User: A tyrosine sits on a helix of this target, an acylphosphatase from Planctomycetota, with arginines nearby and a glycine-rich loop just before it. How does my 70-residue minibinder meet that site?

Target: MMRRRLIYHGRVQGVGFRYTVRSIARRHAVIGWVKNLPEGTVELVVEAEAAEMAGFLADVAARFEGHIDSTDDLSPGDEPLSGFSIRH

Starting binder: SSEQFANMSQAELKKELEDIKDAISDVLSARGLSKKEIKAILDQLLKEAKGDKRKQVIVLDKYFKRLAAQ

Predicted complex (target, then binder):
Amino acid sequence: MMRRRLIYHGRVQGVGFRYTVRSIARRHAVIGWVKNLPEGTVELVVEAEAAEMAGFLADVAARFEGHIDSTDDLSPGDEPLSGFSIRH
Amino acid sequence: SSEQFANMSQAELKKELEDIKDAISDVLSARGLSKKEIKAILDQLLKEAKGDKRKQVIVLDKYFKRLAAQ
Repeated sequence: MMRRRLIYHGRVQGVGFRYTVRSIARRHAVIGWVKNLPEGTVELVVEAEAAEMAGFLADVAARFEGHIDSTDDLSPGDEPLSGFSIRH
Repeated sequence: SSEQFANMSQAELKKELEDIKDAISDVLSARGLSKKEIKAILDQLLKEAKGDKRKQVIVLDKYFKRLAAQ
């Protein structure tokens, strides 16, 4: 099990990013959440086995090719996670 | 696909419906539509699915995918 905390930069708000990420998450064994940040970025916290993590993140990147300008990889927290949700 | 919604409970469908309405609204608002215009679009899309949450989610998911593809 590994946990990643990512900040997506680019045209990532107002384009259905969070809903699409949650939809992709349903096809992978991942848990966590996705949230819009006030700066116009999107924060993703996701936990999964390494292969599922790689597949999930690759599907997100492919879906939003041309929208994502850059991605920050931050130190993940240790909060308990359950399911995959959209946070506000 | 609609298969992802086939096994959802009524409570899960209600939450899904709220989430996809919010997603559609966020995209349309970012494109300059008013709250009144967005409501009218959602009402029209759901007109033939009244009382059927699973069909409502399927209709809105299809619309959202078209919207997100530009």

Model: The tyrosine is target Tyr19. Binder Ile20, Ala23 and Phe64 rest against it, while Glu16 and Asp61 hydrogen-bond to it. The binder's second helix also pairs acidic side chains with the arginines and lies along the loop. All structures and binding changes here are computed, with no measurement to confirm them.

User: What does Q10E do?

Model: Binder Gln10, in helix 2, has no lasting contact with the target. Computed binding is essentially unchanged, and the glutamate also stays clear of the interface. The starting design remains the current lead.

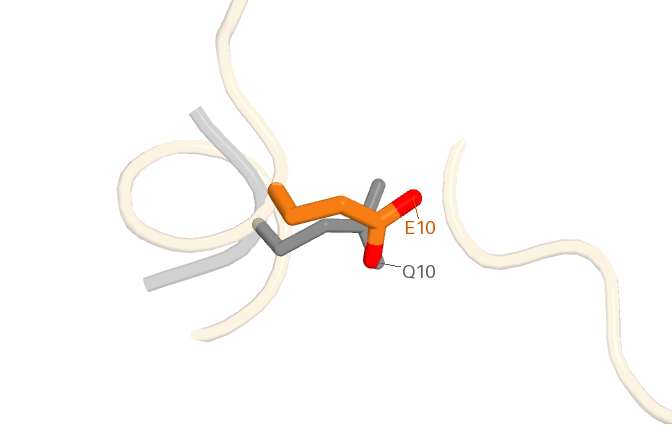
Q10E, with no target residue near enough to draw; close-ups show the old side chain in gray, the new in orange and target residues in blue. Only one of the repeated predictions is pictured each time, with dashes for its possible hydrogen bonds; some don't hold up in repeat predictions, and the text doesn't count them.

User: And F64Y?

Model: Binder Phe64, in helix 4, lies against target Gly16 and Tyr19. This variant is predicted to bind far more weakly. Tyrosine keeps both contacts and adds hydrogen bonds to the Gly16 backbone and target Thr20, so the contacts alone don't explain the loss. Perhaps those bonds fail to repay the cost of taking the hydroxyl out of water.

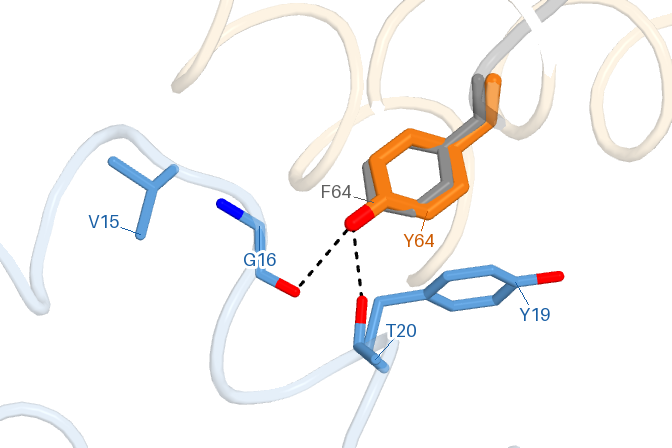
F64Y with target Val15, Gly16, Tyr19 and Thr20.

User: What about Q4W, in helix 1?

Model: Binder Gln4 only grazes target Arg26. The predicted effect is neutral. Tryptophan settles against that arginine, but the extra contact apparently adds little.

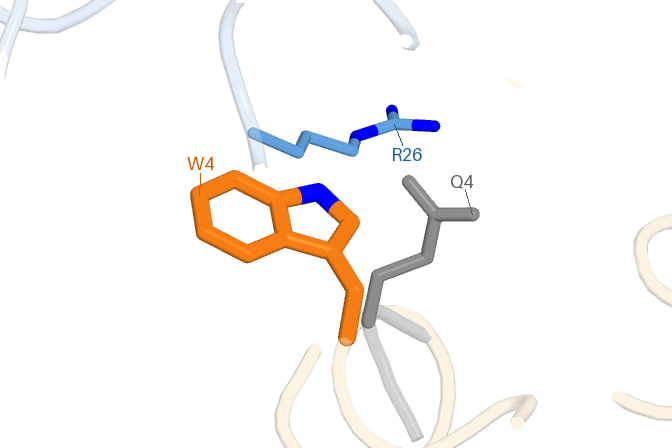
Q4W beside target Arg26, with the old binder laid onto the new pose.

User: Does Y63F matter?

Model: Binder Tyr63, in helix 4, does not engage the target, and computed binding holds level. Phenylalanine finds no partner either, so the hydroxyl seems dispensable.

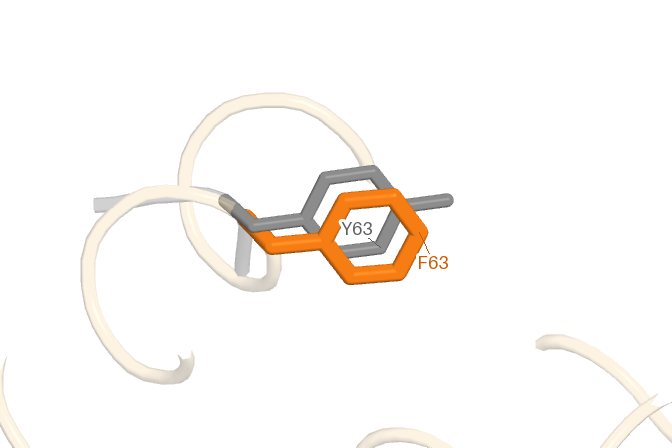
Y63F, with no target residue close enough to show.

User: How does V27S fare?

Model: Binder Val27, in helix 2, sits against Val15 in the target's loop. Computed binding goes down sharply. Serine merely brushes target Gly14, and is probably too small and polar to replace the hydrophobic contact between the valines.

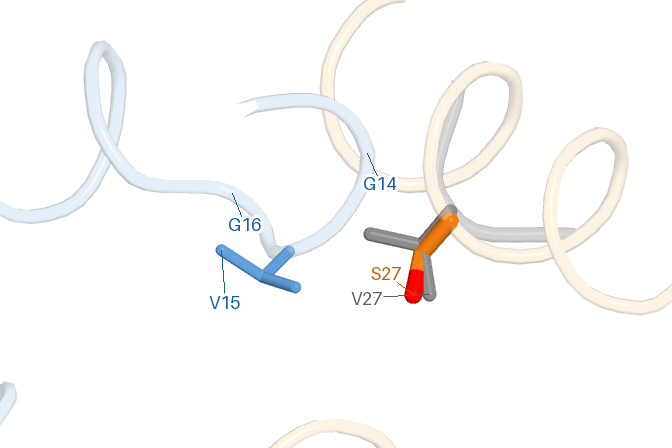
V27S with target Gly14, Val15 and Gly16.

User: And A23Q, one turn back?

Model: Binder Ala23 puts its methyl group against target Tyr19. The predicted effect is strongly negative. Glutamine touches target Arg18 and Tyr19 and hydrogen-bonds to the Tyr19 backbone. Despite those additions, it may crowd a spot where the helices approach closely.

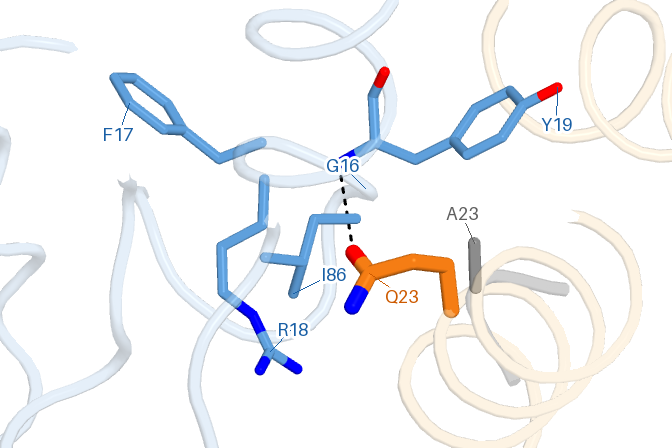
A23Q among target Gly16, Phe17, Arg18, Tyr19 and Ile86.

User: What happens with E16G?

Model: Binder Glu16, in helix 2, forms salt bridges with target Arg22 and Arg26 and a hydrogen bond with Tyr19. The variant is predicted to bind more weakly. Glycine keeps none of these, which likely accounts for the decline, and it may also loosen the helix.

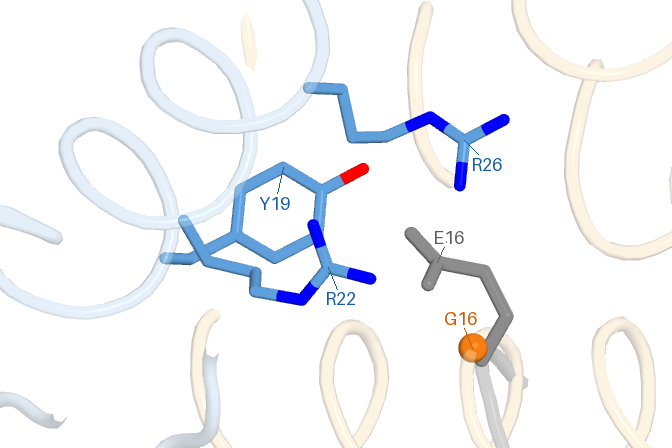
E16G with target Tyr19, Arg22 and Arg26.

User: And E16I?

Model: This replaces the same doubly bridged glutamate, and computed binding goes down. Isoleucine only skims target Tyr19, Arg22 and Arg26, suggesting that hydrophobic bulk cannot stand in for negative charge.

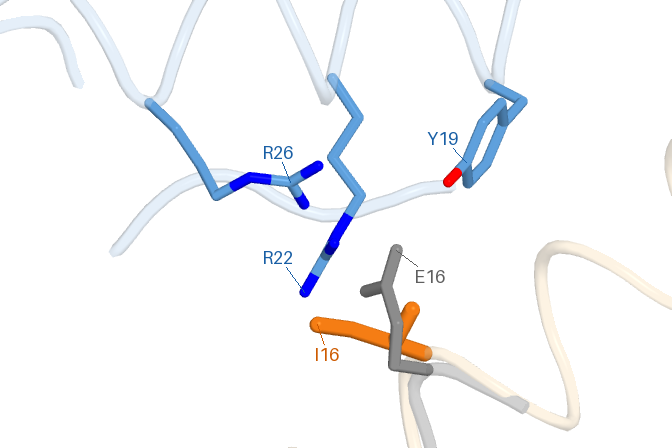
E16I facing target Tyr19, Arg22 and Arg26.

User: What does N7K do?

Model: Binder Asn7 lies in a loop, with no regular target partner. Predicted binding stays about the same. Lysine gains no partner, so its charge presumably goes unfelt.

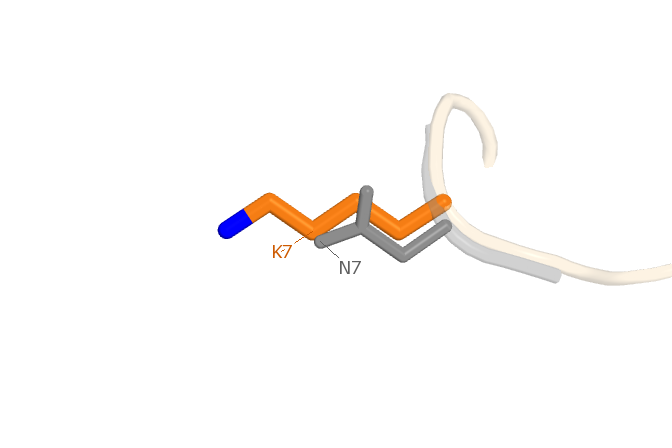
N7K, with no target residue within drawing range.

User: How about A68L?

Model: Binder Ala68, late in helix 4, makes no persistent target contact. The predicted effect is negligible. Leucine lightly touches target Val15, Gly16 and Thr20. Elsewhere, binder Asp22 gains a salt bridge to target Arg18 while binder Asp61 loses its hydrogen bond to target Tyr19, changes that may cancel.

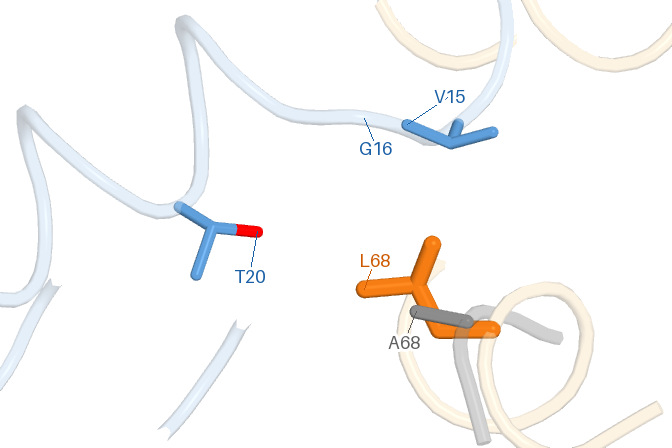
A68L near target Val15, Gly16 and Thr20.

User: What about E16K?

Model: Binder Glu16 pairs with target Arg22 and Arg26 and bonds to Tyr19. With lysine, computed binding goes down steeply. The complex cannot be modelled reliably, so no new contacts can be described. Repulsion from the arginines is a plausible cause, and would explain why lysine fares worse than the uncharged replacements.

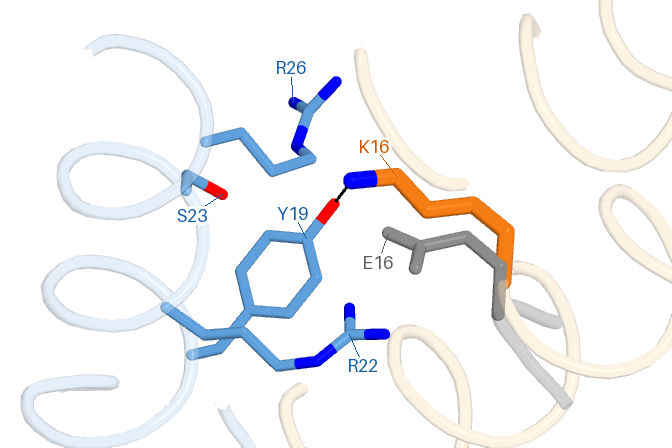
E16K with target Tyr19, Arg22, Ser23 and Arg26.

User: And D26E?

Model: Binder Asp26, in helix 2, forms a salt bridge with target Arg18. This variant is predicted to bind much more tightly and becomes the current lead. Glutamate keeps the bridge, lies against target Gly14 and hydrogen-bonds to its backbone. The extra methylene probably lets one side chain reach both the arginine and the loop.

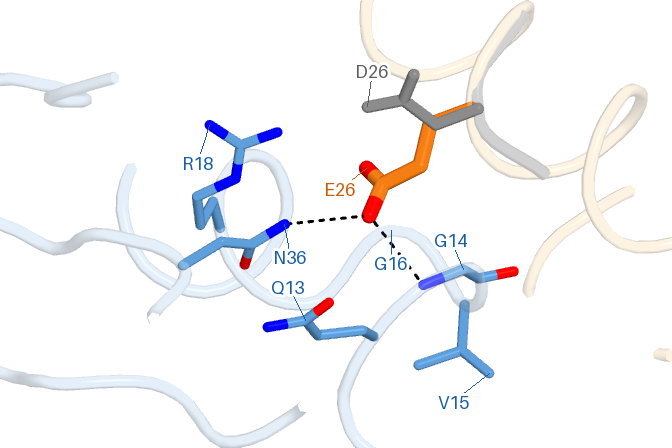
D26E with target Gln13, Gly14, Val15, Gly16, Arg18 and Asn36.

User: What does I20V do on top of that?

Model: Binder Ile20, in helix 2, leans on target Tyr19. The predicted effect is positive, so the current lead now carries D26E+I20V. Valine touches the same tyrosine, leaving the gain unexplained by contacts, though a smaller side chain may fit the ring more comfortably.

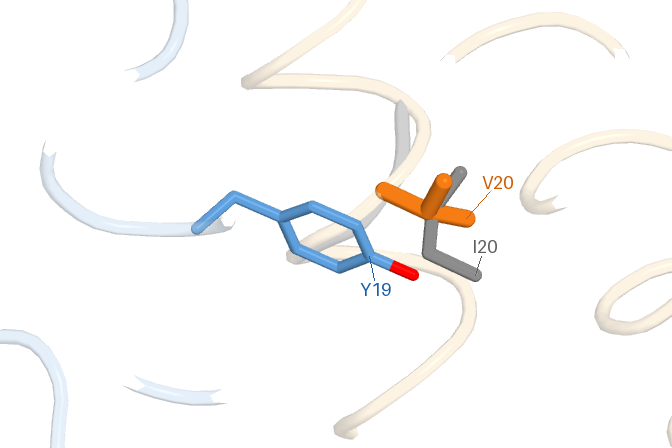
I20V against target Tyr19.

User: How does E26T compare?

Model: Binder Glu26 links target Arg18 and Gly14. Computed binding goes down heavily. Threonine hydrogen-bonds to the backbone of target Val15 instead, and the binder shifts. Its Asp19 leaves target Arg22 and Ile86 for Arg18 and Tyr19, its Glu16 loses target Arg26, and its Lys15 meets target His88. An acid at position 26 appears to help hold the whole helix in register.

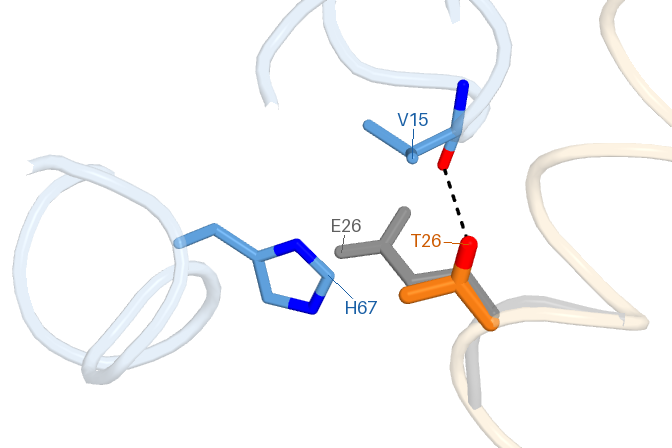
E26T with target Val15 and His67, the old binder superimposed on the new pose.

User: And Q4V?

Model: In the current lead, binder Gln4 hydrogen-bonds to target Arg26. Predicted binding hardly moves. Valine rests against the arginine instead, so that bond seems to matter little.

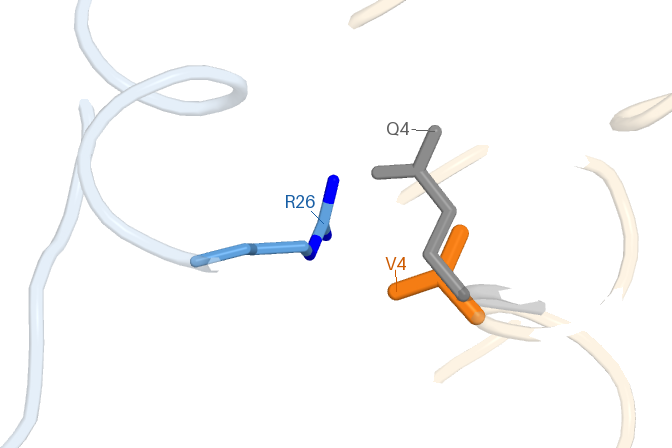
Q4V beside target Arg26.

User: What about V20L?

Model: Binder Val20 contacts target Tyr19. The variant is predicted to bind more weakly, so valine stays. Leucine still meets the tyrosine, and binder Glu16 and Asp19 now press on it too. However, binder Asp61 loses its hydrogen bond there, and Asp19 leaves target Ile86. The larger, differently branched side chain may disturb the fit around the ring.

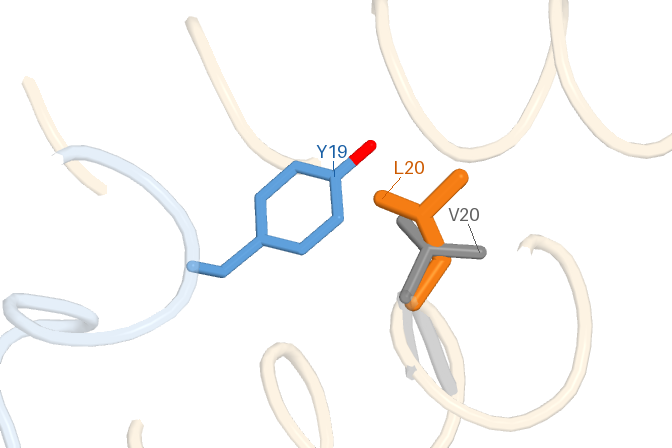
V20L against target Tyr19.

User: How does A68W fare?

Model: In the current lead, binder Ala68 just reaches target Arg63. The predicted effect is negative. Tryptophan lies against the target's Val15, Arg63, Phe64 and His67. Added contact does not explain a loss, but accommodating so large a ring might strain the interface.

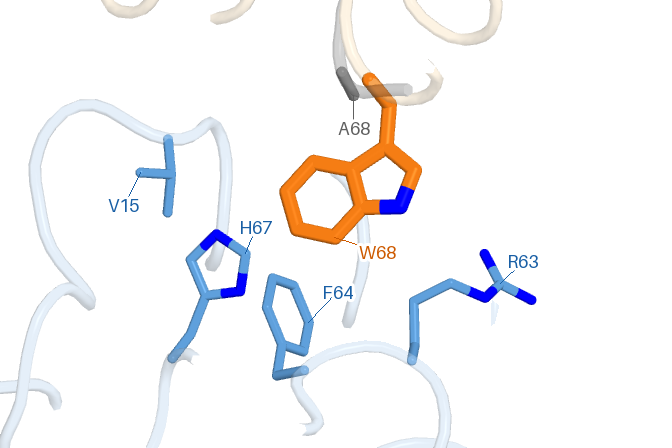
A68W among target Val15, Arg63, Phe64 and His67.

User: And A68S?

Model: The same alanine has only its glancing contact with target Arg63 at stake. Computed binding is about level. Serine brushes target Val15, probably too lightly to matter.

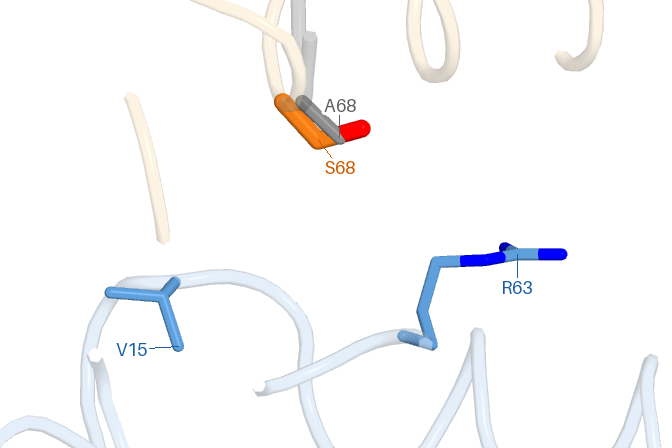
A68S with target Val15 and Arg63.

User: What does A6R do?

Model: Binder Ala6, in helix 1, has no stable contact with the target. No appreciable change is predicted, presumably because arginine also remains outside the interface.

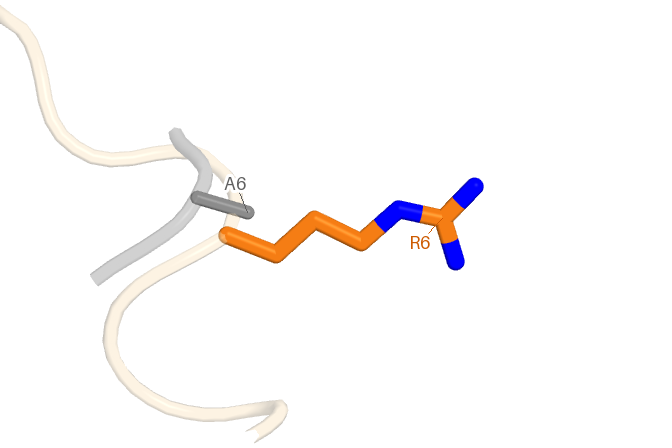
A6R, with no target residue near enough to appear.

User: Which design comes out best overall?

Model: The one carrying D26E+I20V. It is predicted to bind far more tightly than the start, and its interface is modelled with confidence.

Its sequence: SSEQFANMSQAELKKELEDVKDAISEVLSARGLSKKEIKAILDQLLKEAKGDKRKQVIVLDKYFKRLAAQ

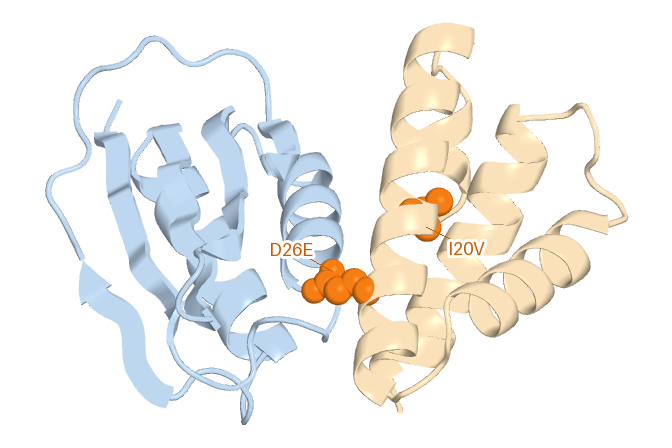
The whole final complex, with the target pale blue, the binder pale orange and the D26E+I20V side chains as orange spheres.

User: So what does this target want from a binder?

Model: The predictions favor compact hydrophobic side chains flanked by acids along binder helix 2. Glu16 pairs with target Arg22 and Arg26, and Glu26 spans target Arg18 and the Gly14 backbone. Small Val20 and Ala23 fit against target Tyr19, while Val27 covers target Val15. From helix 4, binder Phe64 offers a nonpolar ring to target Gly16 and Tyr19. Binder Asp19, Ala30 and Asp61 also make contacts, though no variant tests them.

The predictions disfavor removing the negative charge at binder position 16 or 26, and reversing it at 16. They also argue against leucine at 20, glutamine at 23, serine at 27, tyrosine at 64 and tryptophan at 68, while the replacements tried at 4, 6, 7, 10 and 63 make little difference. In these models, matching size, reach and charge counts for more than simply adding contacts.